The target was a lipoxygenase domain-containing protein from fabids, possibly a single domain of it: MSDCDQFSCFRDEEFSRQTLAGLNPYSIELVTEWPLKSKLDPEIYGPPESLITTELVEKEIKGCMTVNEALEGKRIFILDYHDLYMPFVNKVREIEGTTLYGSRTLFFLTEDGTLRPVAIELTRPPVGDKPQWKQAFTPTWAVEAR

The starting design was a 75-residue minibinder: SKEEEEKYDVFIELVKSDAEVFEEYLRGEEGSSKSSLMKRLQERVEKAAKERPMVDRKFAIAAIHAGHQIALARQ

The site on the target included helical stretches around Arg17 to Leu23 and Leu84 to Val92, along with loops bearing Asn24, Tyr81 and Ile95 to Leu100. It mixed aromatic and aliphatic side chains with polar groups.

Every structure and outcome here reflects a model's prediction of the interface, and none was measured in a lab. The starting design, which the model could not place confidently on the target, served as the first working design.

## Trial 1: Positions 11, 12 and 68

With Phe11 to Tyr and Ile12 to Arg in the binder's first helix, and His68 to Tyr in its third, the predicted association seemed to deteriorate. Neither design had a reliable pose, so contacts could not explain why.

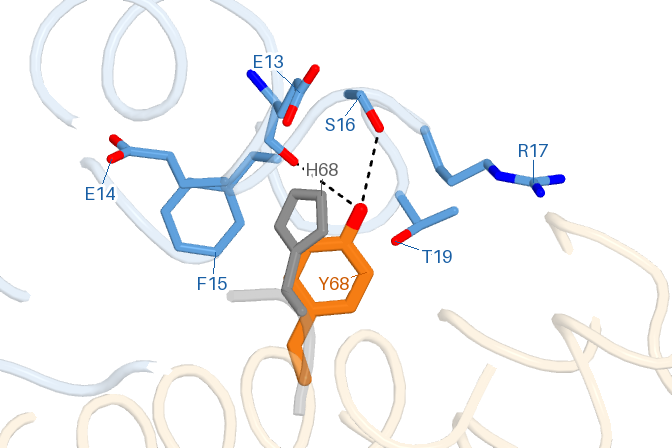
His68 to Tyr near target Glu13 to Arg17, with the old side chain gray, the new one orange and target residues blue. Here and below, any dashes link polar atoms that lie close in one sampled model; the text counts only contacts that most of the models share.

## Trial 2: Position 15

Per the model, Val15 to Glu probably lowered affinity. It put a charge in place of a small hydrophobic group in the first helix, but with the binder's placement still uncertain, the cause stayed open.

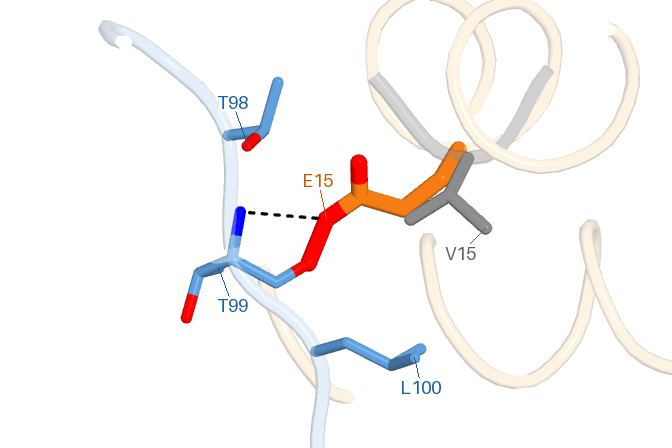
Val15 to Glu, with target Thr98, Thr99 and Leu100.

## Trial 3: Position 58

The Lys58 to Phe variant's predicted grip was looser than before. Trading a charge for an aromatic ring in the third helix yielded no dependable pose to interpret.

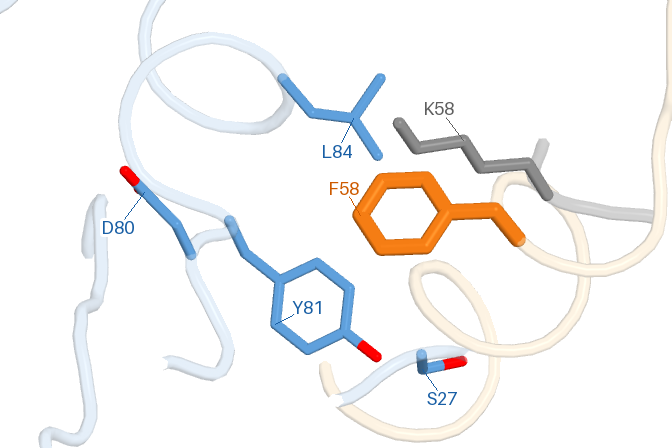
Lys58 to Phe, with target Ser27, Asp80, Tyr81 and Leu84.

## Trial 4: Positions 34, 57 and 74

Together, Lys34 to Arg in the second helix and Arg57 to Leu and Arg74 to Ile in the third tended to worsen predicted binding. Again there were no trustworthy contacts, and the starting sequence remained the working design.

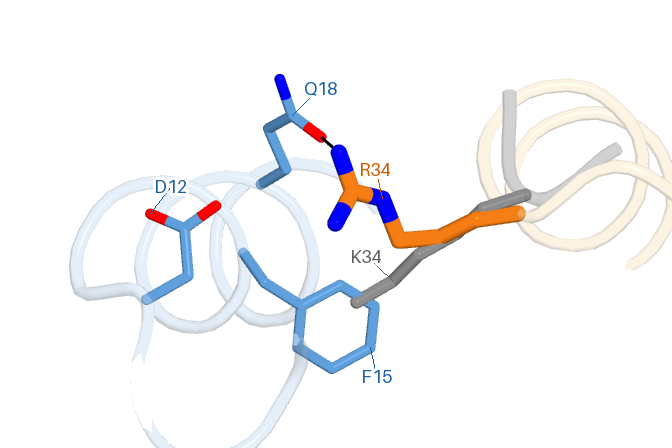
Lys34 to Arg, with target Asp12, Phe15 and Gln18.

## Trial 5: Position 65

The His65 to Arg variant was expected to gain affinity. A confident pose appeared, in which this third-helix arginine formed a salt bridge with target Glu13, packed against Leu20 and Tyr81, and hydrogen-bonded to Ser103. Arginine's long stem and charged tip plausibly suited this mixed hydrophobic and polar patch. The change was carried forward.

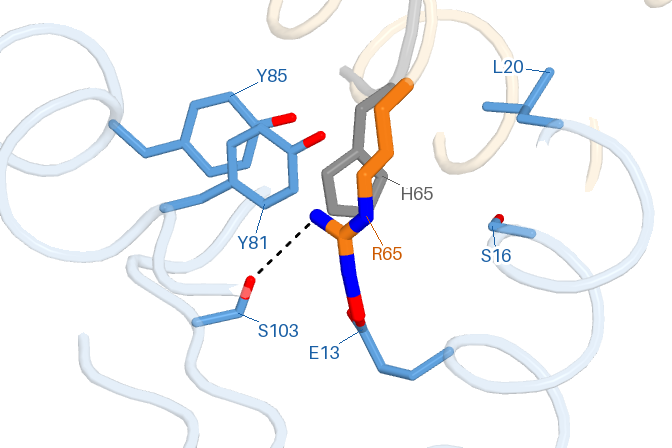
His65 to Arg, with target Glu13, Leu20, Tyr81 and Ser103.

## Trial 6: Position 8

With Tyr8 to Glu, the modelled association seemed to improve. The tyrosine had lain against target Pro87 and Phe88, whereas the glutamate touched only Phe88, and binder Met38 lost contact with target Thr19. These losses did not explain the gain, although an acid might have suited the nearby target Lys91. Glu8 joined the working design.

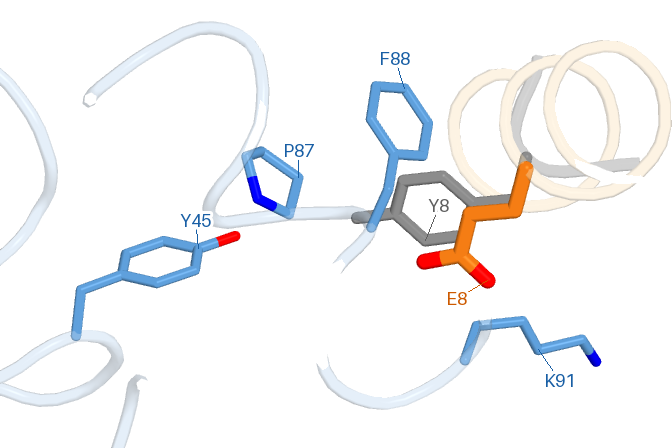
Tyr8 to Glu, with target Pro87, Phe88 and Lys91.

## Trial 7: Positions 34, 42 and 60

Per the model, Lys34 to Arg, Gln42 to Arg and Ala60 to Leu together probably boosted affinity. Binder Arg34 kept lysine's contacts with target Gln18 and Thr19 and added a hydrogen bond to the Thr19 backbone, as its branched tip allows. Binder Arg42 only grazed target Gly22 and Leu23, where glutamine had packed on Leu23, and position 60 remained without a steady partner.

Elsewhere, binder Glu8 reached target Lys91, while binder Ile12 and Met38 left target Ile95 and Leu20, respectively. All three changes were kept, though none could be credited alone.

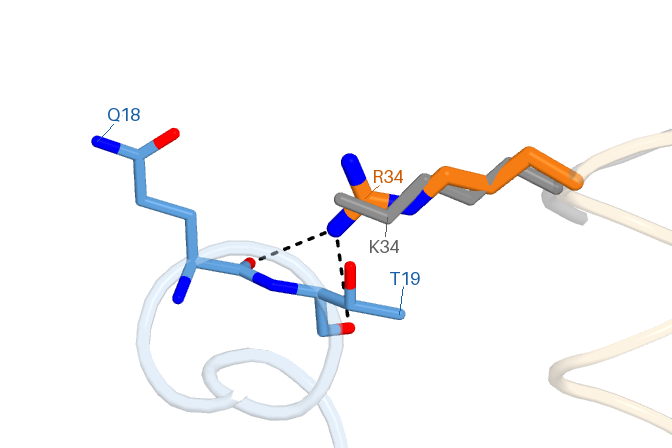
Lys34 to Arg, with target Gln18 and Thr19.

## Trial 8: Positions 38, 39 and 61

With Met38 to Ile, Lys39 to Arg and Ile61 to Val, the predicted grip was far looser than before. Binder Ile38 added target Leu23 to its Gly22 contact, and position 39 still engaged nothing consistently. The shorter Val61 lost isoleucine's packing on target Leu23 and merely brushed Tyr26, a possible cost. New links from binder Asp9 to target Lys91 and binder Arg57 to the target Leu23 backbone did not compensate.

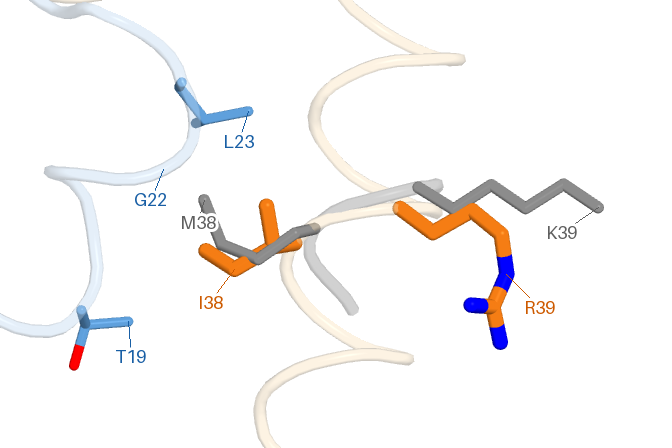
Met38 to Ile and Lys39 to Arg, with target Thr19, Gly22 and Leu23.

## Trial 9: Positions 38, 61 and 68

The combination of Met38 to Ile, Ile61 to Val and His68 to Phe tended to worsen computed binding. Binder Ile38 and Phe68 both gained contact with target Leu20, but the phenyl ring could not keep histidine's hydrogen bond to target Ser16. Binder Val61 again lost target Leu23, and binder Gln69 lost its bond to the target Asp12 backbone. The pair of changes shared with trial 8 was suspect, though neither was tested alone.

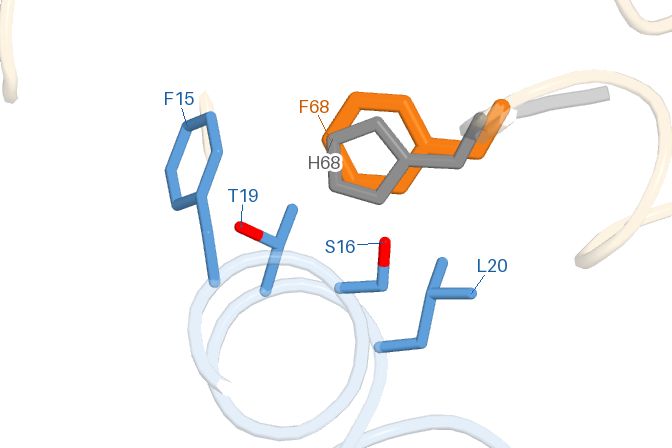
His68 to Phe, with target Phe15, Ser16, Thr19 and Leu20.

## Trial 10: Positions 8, 69 and 74

The variant with Glu8 to Leu, Gln69 to Phe and Arg74 to Leu was expected to lose much affinity. No convincing pose survived. Binder Gln69 had hydrogen-bonded to target Ser16 and the Asp12 backbone, and binder Arg74 to the backbone of target Glu96 and Gly97. Hydrophobic side chains cannot make those bonds, which may explain the loss.

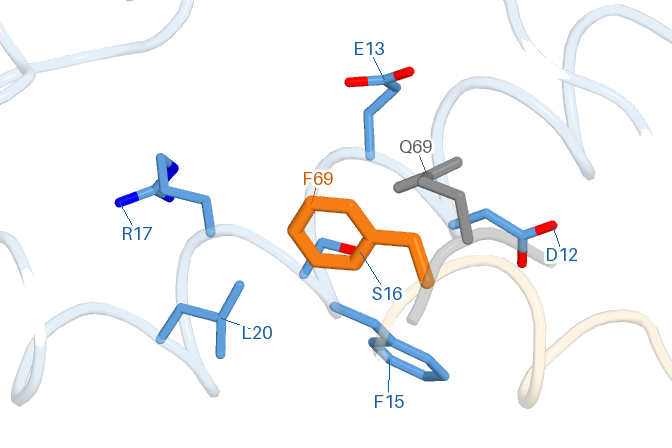
Gln69 to Phe, with target Asp12, Glu13, Ser16 and Arg17.

## Trial 11: Position 68

With His68 to Phe alone, the predicted association seemed to hold. The binder shifted, and the ring rested on target Ala21 in place of histidine's contacts with Phe15, Ser16 and Thr19. Binder Phe11 gained target Leu100, and binder Arg34 replaced Phe22 against target Leu20 while losing its backbone hydrogen bonds. Gains and losses apparently balanced, and the working design kept histidine.

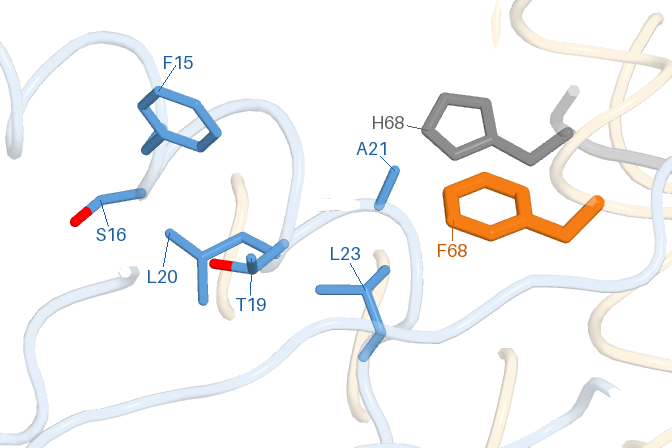
His68 to Phe, with target Phe15, Ser16, Thr19 and Ala21.

## Trial 12: Positions 62, 65 and 74

Per the model, Ala62 to Leu, Arg65 to Glu and Arg74 to Tyr probably lowered affinity sharply. The pose became uncertain. Binder Ala62 had sat against target Leu84 and Tyr85, where leucine may have been too bulky. Binder Glu65 would have put a like charge near target Glu13, and Tyr74 removed the arginine that bonded to the target loop. Any of these could have mattered.

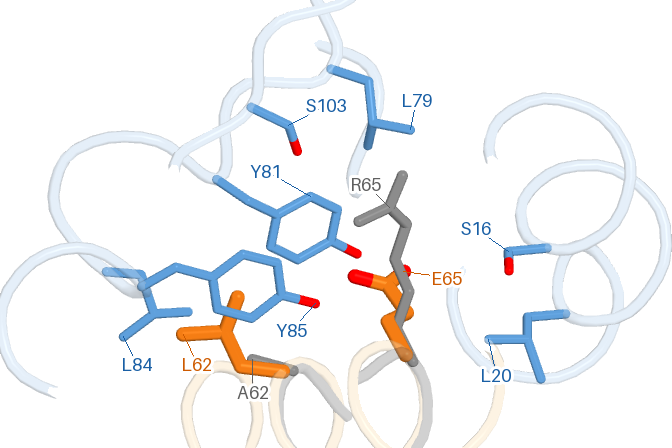
Arg65 to Glu and Ala62 to Leu, with target Tyr81, Leu84 and Tyr85.

## Trial 13: Position 37

The Leu37 to Met variant's modelled grip was looser than before. Both side chains only skimmed target Thr19 from the second helix, so the contacts offered no explanation.

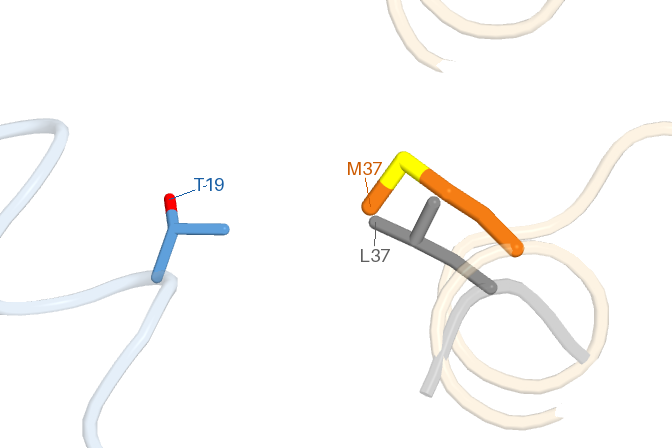
Leu37 to Met, with target Thr19.

## Trial 14: Positions 16, 34 and 66

Changing Lys16 to Phe, Arg34 to Met and Ala66 to Tyr tended to worsen predicted binding severely. The model no longer settled on a pose. Binder Lys16 had leaned on target Ile95, and Met34 could not reproduce arginine's hydrogen bonds. Binder Ala66 had fitted against target Tyr85 and Leu100, where a large ring might have forced the partners apart.

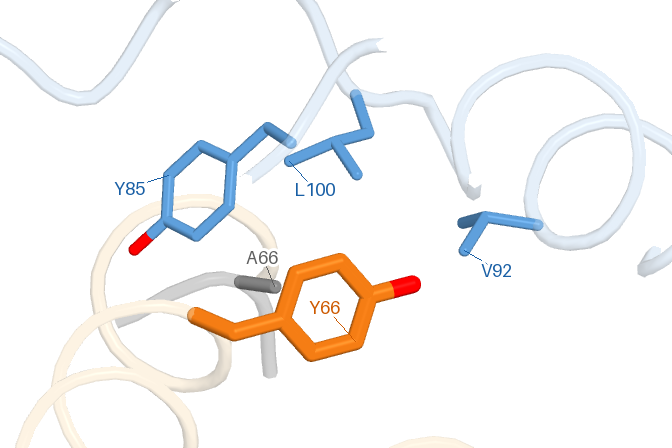
Ala66 to Tyr, with target Tyr85, Val92 and Leu100.

## Trial 15: Positions 8, 62 and 73

The variant carrying Glu8 to Val, Ala62 to Ile and Ala73 to Thr was expected to lose considerable affinity. It could not be placed reliably. Binder Glu8 had rested on target Phe88 and Lys91, while Ala73 had scarcely reached target Thr99. As in trial 12, enlarging Ala62 may have crowded target Leu84 and Tyr85, though all three replacements were also beta-branched, which helices tend to disfavor.

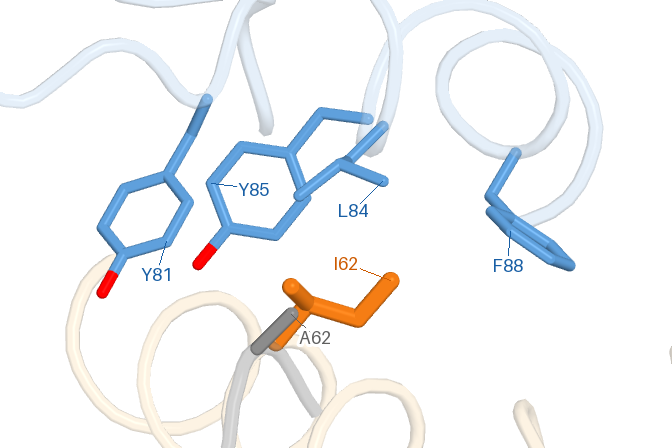
Ala62 to Ile, with target Tyr81, Leu84, Tyr85 and Phe88.

## Trial 16: Positions 58, 65 and 74

With Lys58 to Phe, Arg65 to Tyr and Arg74 to Leu, the computed association seemed to deteriorate greatly. No clear pose remained. Binder Lys58 had lacked a steady partner, but replacing the arginines removed the salt bridge to target Glu13 and the bonds to Glu96 and Gly97. Losing three positive charges may also have hurt near these acidic residues.

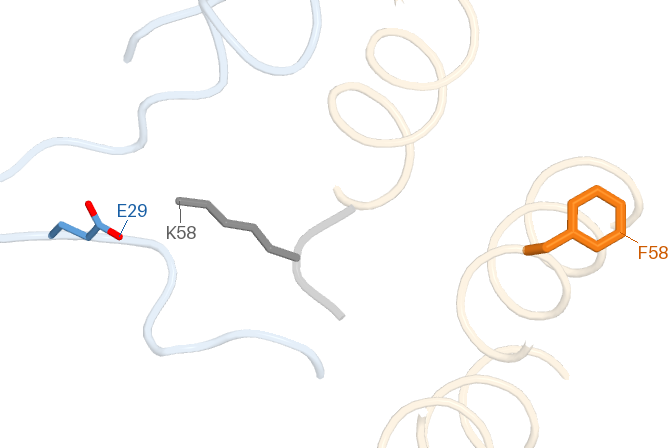
Lys58 to Phe, with target Glu29.

## Trial 17: Positions 52, 65 and 68

Per the model, Arg52 to Tyr, Arg65 to His and His68 to Phe together probably boosted affinity. The binder moved, and His65 gave up the salt bridge to target Glu13, hydrogen-bonding instead to Asn24 while still packing on Tyr81. Binder Phe68 only grazed target Leu20, and position 52, in a loop, had no lasting contact before or after.

Binder Phe11, Met38 and Gln69 gained target Leu100, Pro25 and Gln18, respectively, while binder Arg34 lost its backbone bonds. Since Phe68 alone had been neutral, the gain apparently needed one or both other changes. All three entered the working design.

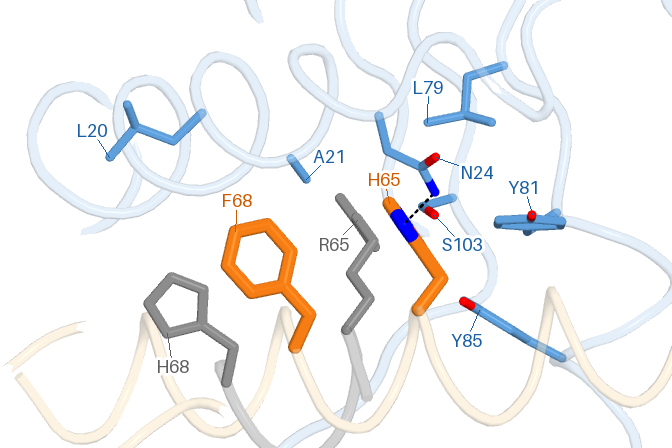
Arg65 to His and His68 to Phe, with target Leu20, Asn24 and Tyr81.

## Trial 18: Positions 6, 54 and 65

With Glu6 to Gln, Met54 to Leu and His65 to Arg, the predicted grip was looser than before. Positions 6 and 54 made no steady contacts. Binder Arg65 regained target Glu13 but gave up Asn24, and as the pose shifted, binder Met38, Ala66 and Gln69 lost their links to target Pro25, Tyr85 and Gln18, respectively. The change that helped in trial 5 may have suited this background less well, though it was not isolated here.

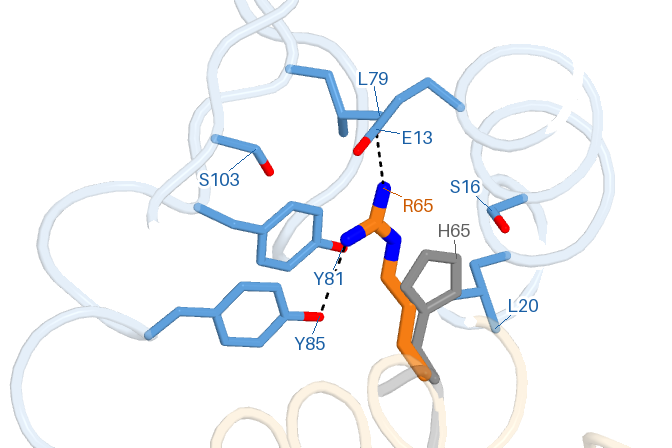
His65 to Arg, with target Glu13, Leu20, Tyr81 and Tyr85.

## The design and its interface

The best design overall came from trial 17: SKEEEEKEDVFIELVKSDAEVFEEYLRGEEGSSRSSLMKRLRERVEKAAKEYPMVDRKFLIAAIHAGFQIALARQ

It carried Tyr8 to Glu, Lys34 to Arg, Gln42 to Arg, Arg52 to Tyr, Ala60 to Leu and His68 to Phe. Its interface was confidently modelled, and its predicted binding was far better than the start's.

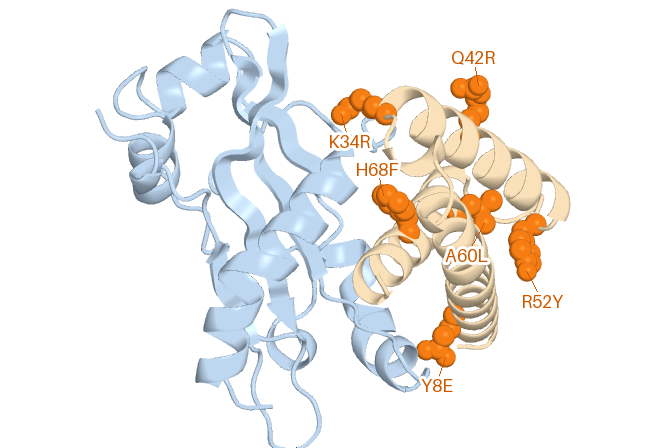
The whole final complex, with the target pale blue, the binder pale orange and side chains that differ from the start as orange spheres.

The predictions favored hydrophobic binder residues Phe11, Ile12 and Phe59 over the target surface formed by Leu84, Tyr85, Phe88, Val92 and Leu100, with small alanines at binder 62 and 66 close to target Tyr85. Binder Leu37 and Met38 covered target Leu23, Pro25 and Tyr26, and binder Leu72 lay against target Arg17 and Leu20.

Around this packing, they favored polar binder side chains: Lys58 pairing with target Glu29, Gln69 bonding to target Gln18, and Arg74 bonding to the backbone of target Glu96 and Gly97. Binder position 8 did better with glutamate than tyrosine. Position 65 suited a hydrogen-bond donor that also packed on target Tyr81, either histidine or arginine depending on the pose.

The predictions argued against enlarging binder Ala62 or Ala66, replacing Arg74, or making Lys58 or Gln69 hydrophobic. Apart from the change at 58, those warnings rested on combined changes, so they remained inferences about each position.